The target was a bacterial DUF4440 domain-containing protein, with this sequence: MSHEIAAITRVVNAFAEAWNRHDMNAFAELFAQDAEFVNVVGIWWKGQPEIKAAHEFTHQTMFKNSRLSLQEVSVRLPAPEIAISRCRWTLEGHVSPEGDALPARHGILVNTLRKIDGAWRIIDSQNTDIVEGVLSRPQ

The starting design was a 70-residue minibinder: SREEGLMELYRDANAYVRAFPAIVERALARYLPPERAAEIVRVLRDGDVNDPRFQEAALLMMHAFADSFN

The two are predicted to dock like this:
């Protein structure tokens, strides 16, 4: 249990570390080949190559000077080889498409991980933006 | 310079859309009719980065991706 939680936490931290180096090869390697990623506005990337390409583009443009920090990292193992991690994140230093500085953003990232060939890989990511001043409305 | 940075951005958009046109089309289709999204993808794949029409299409693509992370 504790060895697995430590290994999973290293993957979660490596997500932010690769982001902050803007190393999308290292970033993509955290994901399984058939991993899926749903971003903050519902764009659904299917497979590691799509996840990599999307982050390569944004890290060459709007995110190239951004920094991602994680807070409140939690890990649960609902099964021996399946883990769920949640964290809060803060993104700073990103710019608009026009190059204008933007205020810090905050969100919650959920990662589902599977142990594959002795290594923990992200198999699903769901990202949620925390939108200030807006009430949640089911519709 | 700002001009050099914008030209690099336009070339990056061209390279990305040539590699992954379906991702760009899906992102644009959230905001635009399907025919308009397909036309913008064609402009970005086949157009000249110095053409104002290309540059407007590239900015639309950038906004579609910015909204994806905002």
């Amino acid at each position: 249990m504790s060895h697995e939680i430590a290994a999973i936490t290293r993957v979660v931290n490596a997500f932010a570390e690769a982001w902050n180096r803007h190393d999308m090869n290292a970033f993509a390697e955290l994901f399984a080949q058939d991993a899926e990623f749903v971003n903050v506005v519902g764009i659904w990337w299917k497979g590691q190559p799509e996840i990599k390409a999307a982050h390569e583009f944004t890290h060459q443009t709007m995110f190239k000077n951004s920094r991602l920090s994680l807070q409140e990292v939690s890990v649960r193992l609902p099964a021996p080889e399946i883990a769920i991690s949640r964290c809060r994140w803060t993104l700073e230093g990103h710019v608009s498409p026009e190059g204008d500085a933007l205020p810090a953003r905050h969100g919650i990232l959920v990662n589902t991980l599977r142990k594959i060939d002795g290594a923990w890989r992200i198999i699903d990511s769901q990202n949620t933006d925390i939108v200030e001043g807006v009430l949640s409305r089911p519709q | 310079s700002r001009e050099e940075g914008l030209m690099e951005l336009y070339r990056d958009a061209n390279a990305y859309v040539r590699a992954f046109p379906a991702i760009v089309e899906r992102a644009l289709a959230r905001y635009l009719p399907p025919e308009r999204a397909a036309e913008i993808v064609r402009v970005l794949r086949d157009g000249d980065v110095n053409d104002p029409r290309f540059q407007e299409a590239a900015l639309l693509m950038m906004h579609a991706f910015a909204d994806s992370f905002n």

Every structure and every verdict on binding here came from prediction, and none was measured.

The first mutant, Phe69Leu, ranked about level with the starting design. The swap traded an aromatic ring for a branched hydrophobic side chain in the binder's C-terminal tail. Neither version could be placed reliably on the target, so there were no contacts to compare, and the start remained the running best.

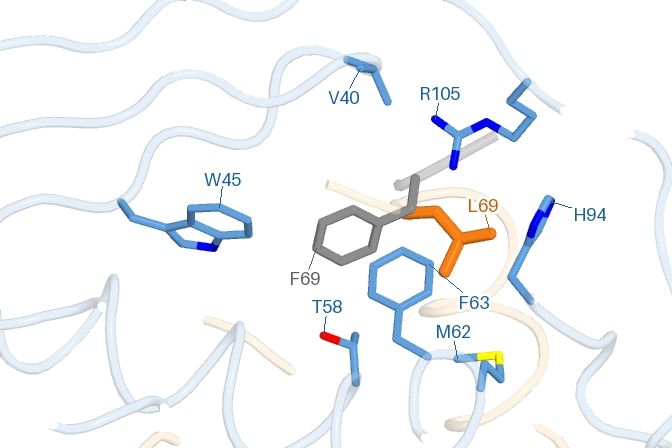
Phe69Leu, with the old side chain in gray, the new one in orange, and target residues including Trp45, Thr58 and Phe63 in blue. These views use one predicted model apiece and draw its polar contacts as dashes; the text counts only contacts that most of the models share.

Next came Tyr16Arg/Ala27Lys, a poorer predicted binder than the start. It put positive charges into the binder's first and second helices and removed an aromatic ring. With no dependable pose before or after, contacts could not explain the drop.

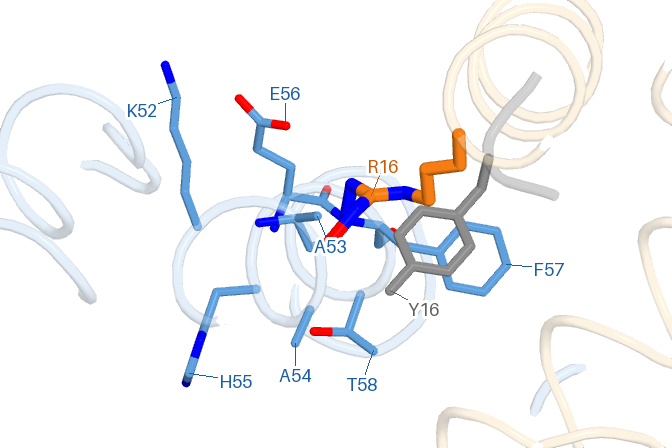
Tyr16Arg, with the target stretch from Lys52 to Thr58.

Asn70Ser left the ranking essentially unchanged. With a smaller polar residue at the binder's very end, the model did show a hydrogen bond from the Ser70 backbone to target Asn127. The start offered no reliable pose for comparison, and the swap was not kept.

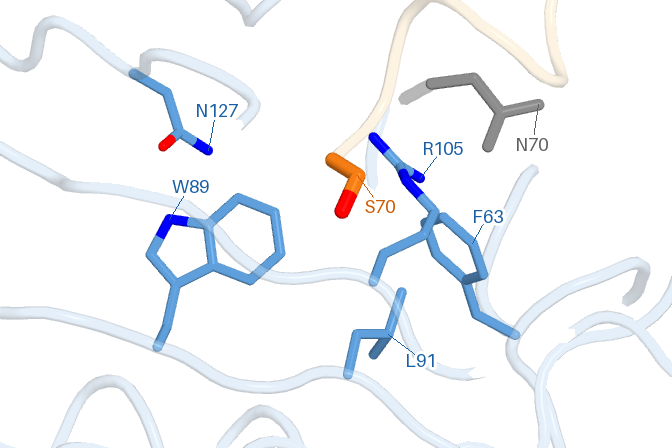
Asn70Ser, with the old binder laid onto the new pose and target residues including Trp89, Arg105 and Asn127.

Ala66Leu ranked higher and became the running best. The binder now had a well-defined position, in which Leu66, on its fourth helix, rested against target Met62 and Leu102 while its backbone hydrogen-bonded to target Arg105. Leucine probably reached a hydrophobic patch that alanine's methyl group was too short to cover.

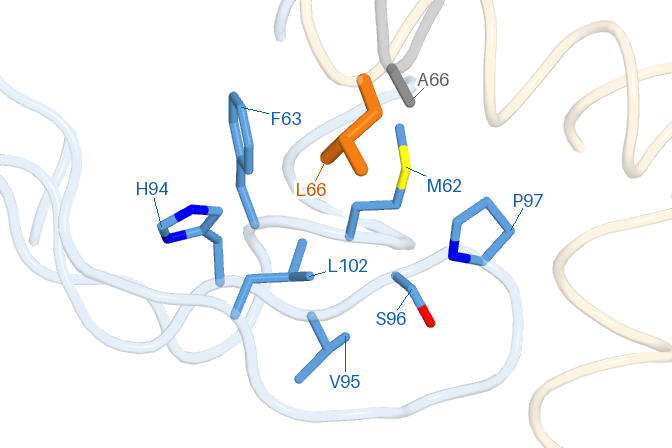
Ala66Leu among target residues including Met62, Phe63, Pro97 and Leu102.

On that background, Met62Leu/His63Ala gave a poorer predicted binder. Both positions lay in the fourth helix. The binder's Met62 had nestled among target Phe57, Thr61, Met62 and Pro97, while its His63 had touched target Pro97 and Glu98 and hydrogen-bonded to the latter. After the swaps, the pose became uncertain. Either losing that bond or introducing a branched side chain could have been responsible.

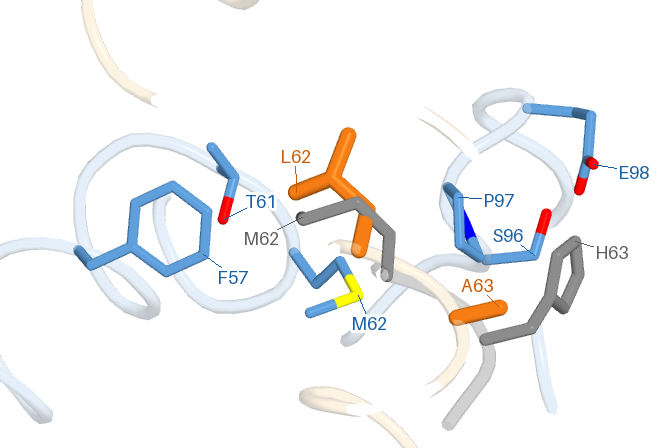
Met62Leu/His63Ala, with target residues including Phe57, Met62, Pro97 and Glu98.

The mutant Phe20Arg/Met61Tyr ranked lower than the running best. Binder Phe20, in the loop after the first helix, had lain against target Glu50 and Ala53, and binder Met61, in the fourth helix, against target Phe57. The new sequence had no trustworthy placement. A charge in the loop or a bulky ring beside Phe57 might have spoiled the fit, but the two effects could not be separated.

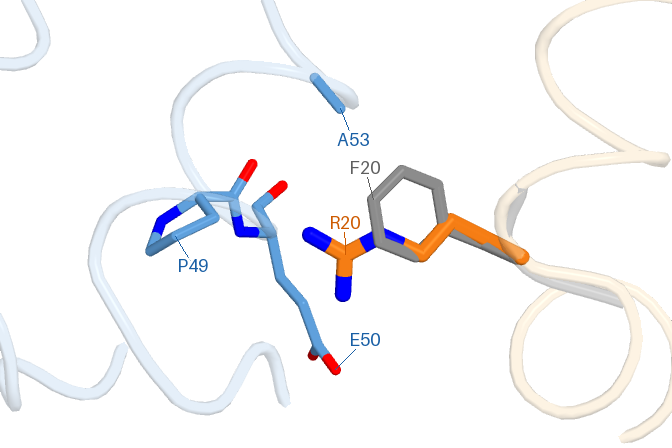
Phe20Arg, with the mutant laid onto the earlier design's pose beside target Pro49, Glu50 and Ala53.

With Arg2Asn, the ranking hardly moved. Arg2, at the start of the binder's first helix, had formed a salt bridge with target Asp100 and leaned on target Glu98, hydrogen-bonding to its backbone. The shorter, neutral asparagine held no consistent contact. Perhaps competition from water made those polar interactions worth little. The running best kept its arginine.

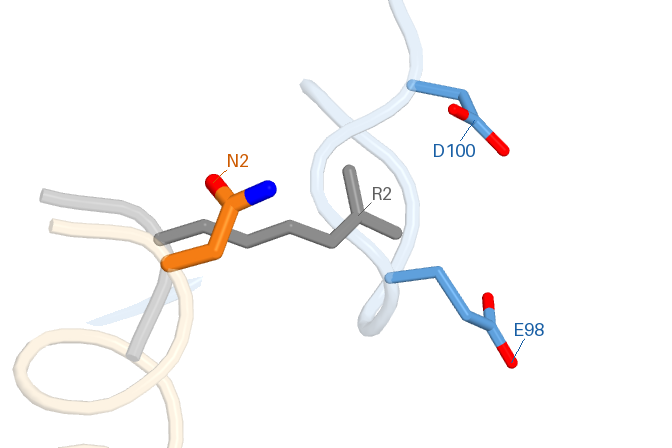
Arg2Asn, with target Glu98 and Asp100.

Phe20Asp made the design a poorer predicted binder. The ring's contacts with target Glu50 and Ala53 gave way to an unresolved pose, and this time binder position 20 alone was responsible. A plausible reading was that aspartate brought a negative charge close to Glu50 while offering little surface to cover Ala53.

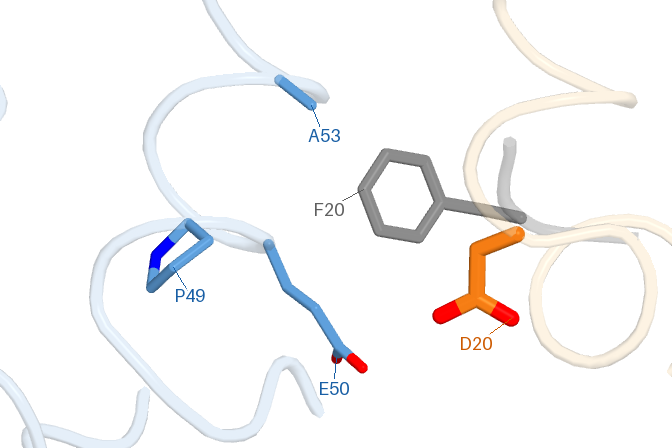
Phe20Asp, with the mutant superimposed on the earlier design's pose near target Pro49, Glu50 and Ala53.

Ala13Leu/Tyr16Ile, both in the binder's first helix, ranked lower. Ala13 had only grazed target Phe57, whereas Tyr16 had spread across target Ala53, Ala54 and Phe57. The mutant could not be positioned with confidence. Isoleucine may have been a poor substitute for a flat ring against the target helix, or leucine may have crowded Phe57.

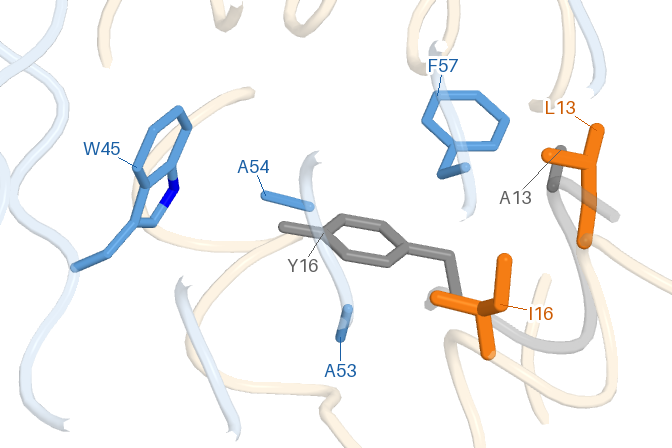
Ala13Leu/Tyr16Ile, with target Trp45, Ala53, Ala54 and Phe57.

Phe69Tyr was neither a better nor a poorer predicted binder, and it was set aside. In the running best, binder Phe69 sat among target Trp45, Ala54, Thr58 and Phe63. Tyrosine, with its extra hydroxyl, found no lasting partner. The backbone of binder Ser68 also lost its hydrogen bond to target Asn39, while binder Phe65 gained contact with target Ile43. The even result suggested that the ring at 69 contributed less than its contacts implied, or that the new packing compensated.

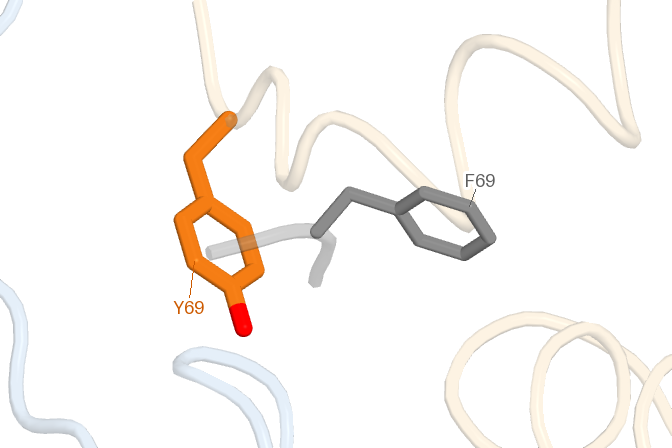
Phe69Tyr, with the old binder laid onto the new pose and no target residue close enough to draw.

The pair Ala13Glu/Asp67Glu ranked below the running best. The original binder residues had made only glancing contacts, Ala13 with target Phe57, and Asp67, in the fourth helix, with target Val40, Val41 and Arg105. No reliable pose remained afterward. Both mutants that enlarged position 13 had now fallen, hinting at limited room there, though each carried a second swap that could have been the cause.

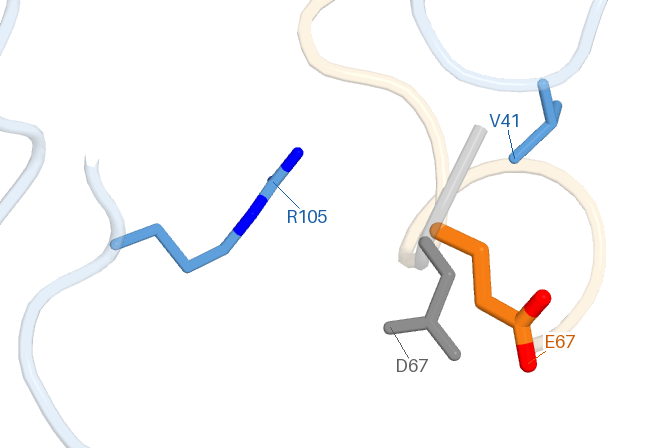
Asp67Glu, with target Val41 and Arg105.

Ser68Arg came out about even and was not carried forward. At the end of the binder's fourth helix, serine had touched target Val41 and Ile43 and bonded through its backbone to target Asn39, whereas arginine engaged nothing steadily. Elsewhere, binder His63, Leu66 and Phe69 lost packing against target Glu98, Leu102 and Trp45, respectively, while binder Phe65, Leu66 and Asp67 picked up target Ile43, Phe63 and Val41. The gains and losses may simply have cancelled.

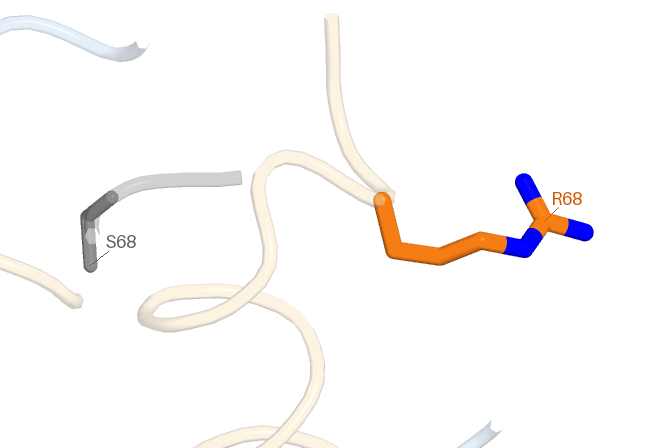
Ser68Arg, with the old binder superimposed on the new pose and no target residue within drawing range.

Arg30Gly made no real difference to the ranking. From the binder's second helix, arginine had lain along target Val41 and hydrogen-bonded to its backbone. Glycine did neither, and binder Phe69 also slipped away from target Trp45, Ala54 and Thr58. The contacts did not explain why these losses were tolerated. Arg30 stayed in the running best.

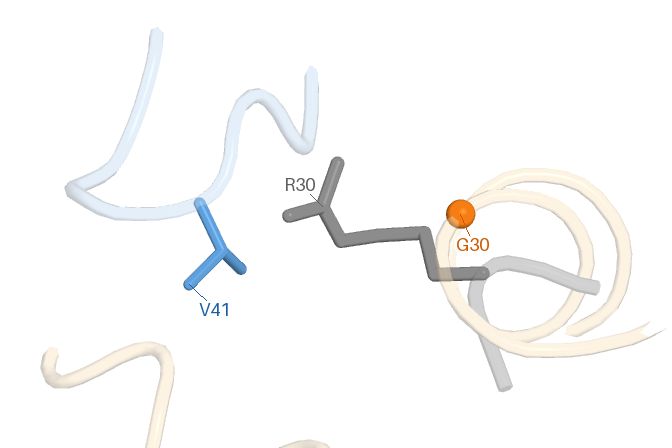
Arg30Gly, with target Val41.

Phe20His was a far better predicted binder, and the swap joined Leu66 in the running best. Histidine kept the loop's contact with target Ala53 but let go of target Glu50. Around it, binder Tyr16 gained a hydrogen bond to the backbone of Ala53 and lost its packing on target Ala54. Binder Ile23 moved from target Trp45 to Ala53 and Ala54, and binder Met62 lost touch with target Thr61.

Why might histidine have suited a position where aspartate had ranked lower, as had arginine in a double mutant? It retained a flat ring, but one smaller and more polar than phenylalanine's and usually uncharged. That may have let the neighboring binder residues settle more favorably around target Ala53.

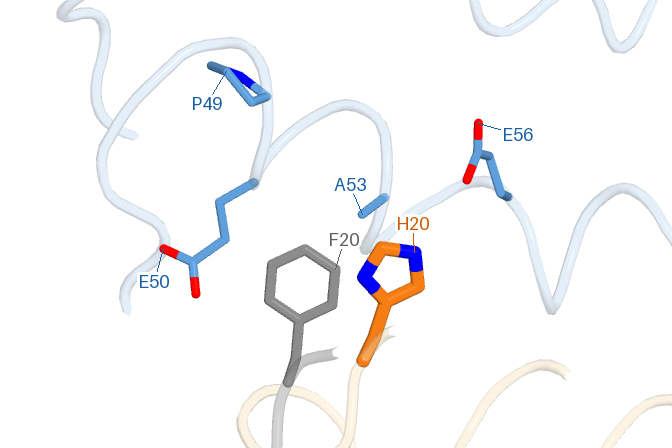
Phe20His, with target Pro49, Glu50, Ala53 and Glu56.

Arg2Asn then returned on the new background and ranked about the same as the running best. Once more, the salt bridge to target Asp100 and the contacts with target Glu98 disappeared, strengthening the inference that they were dispensable. The swap was not adopted.

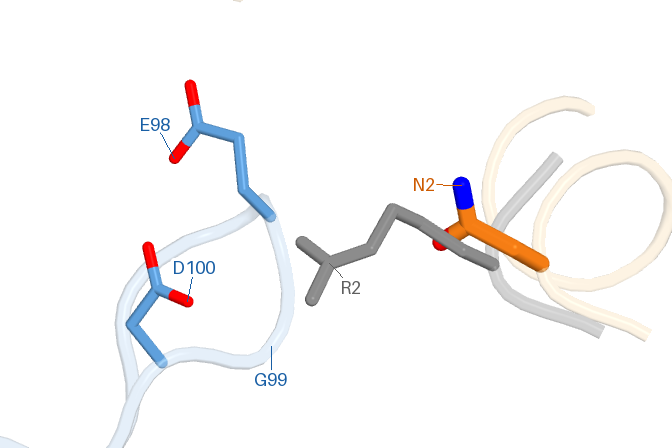
Arg2Asn, with target Glu98, Gly99 and Asp100.

Asp12Arg moved the design higher in the ranking and was carried forward. In the binder's first helix, aspartate had merely brushed target Phe57 and Thr61, while arginine made a hydrogen bond to target Gln60. Its longer reach and ability to donate hydrogen bonds likely helped, although removing a negative charge near Phe57 could also have mattered.

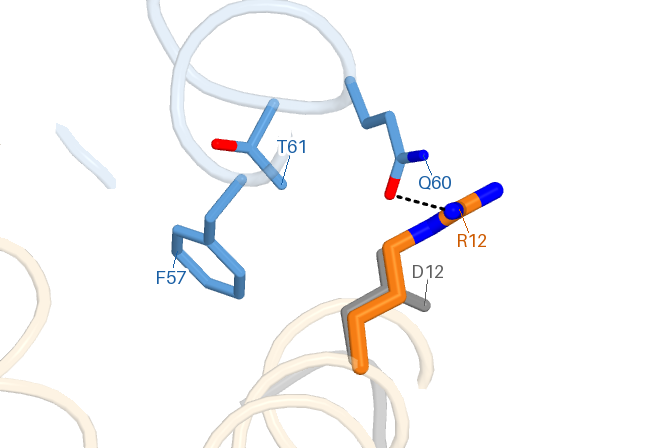
Asp12Arg, with target Phe57, Gln60 and Thr61.

Met62Ala/Phe69Val yielded a better predicted binder and became the running best. Despite its size, binder Ala62 preserved the contacts with target Phe57, Met62 and Pro97. Binder Phe69 had by then been touching only target Phe63, and valine instead tucked against target Trp45, His55 and Thr58. Binder Arg12 gained packing against target Phe57, Gln60 and Thr61, while binder Ile23 left target Ala54 and binder Arg26 lost a hydrogen bond to the backbone of target Trp44. Smaller side chains may have allowed a closer fit, but neither swap was tested alone.

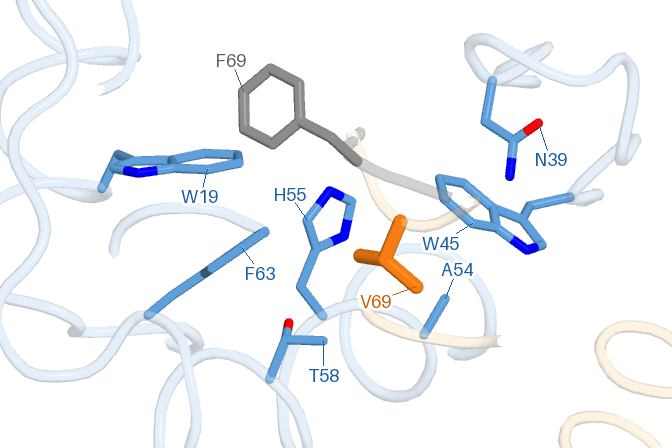
Phe69Val among target residues including Trp45, His55, Thr58 and Phe63.

That mutant was the best of the series. Carrying Asp12Arg/Phe20His/Met62Ala/Ala66Leu/Phe69Val, it ranked far higher than the start and had a confidently predicted interface.

Its sequence was: SREEGLMELYRRANAYVRAHPAIVERALARYLPPERAAEIVRVLRDGDVNDPRFQEAALLMAHAFLDSVN

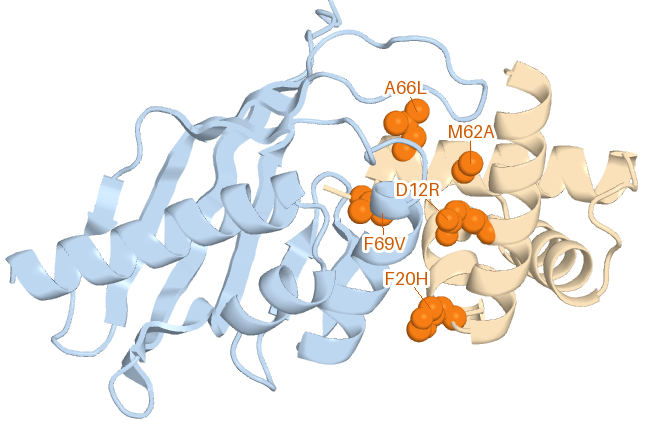
The whole final complex, with the target in pale blue, the binder in pale orange, and side chains that differ from the start as orange spheres.

So what did this target want from a binder? The predictions favored hydrophobic cover for its helix around Phe57 and for the adjoining loops. Binder Arg12, Ala13, Tyr16, Met61, Ala62 and Phe65 surrounded that ring, with binder Leu9 against target Thr61 and Pro97. The clearest preferences came from single swaps: leucine at binder position 66 to reach target Met62 and Leu102, a compact polar ring at 20 beside target Ala53, and a long hydrogen-bond donor at 12 for target Gln60. Small hydrophobic residues at binder positions 62 and 69 were favored as a pair.

The predictions also supported keeping the binder's small Ala13, aromatic Tyr16, flexible Met61 and hydrogen-bonding His63, though that evidence came only from double mutants. They were largely indifferent to the loss of binder Arg2 or Arg30, however attractive those contacts looked. What they disfavored most clearly was aspartate at binder position 20, near target Glu50, and more tentatively, extra bulk at 13 or the loss of the ring at 16.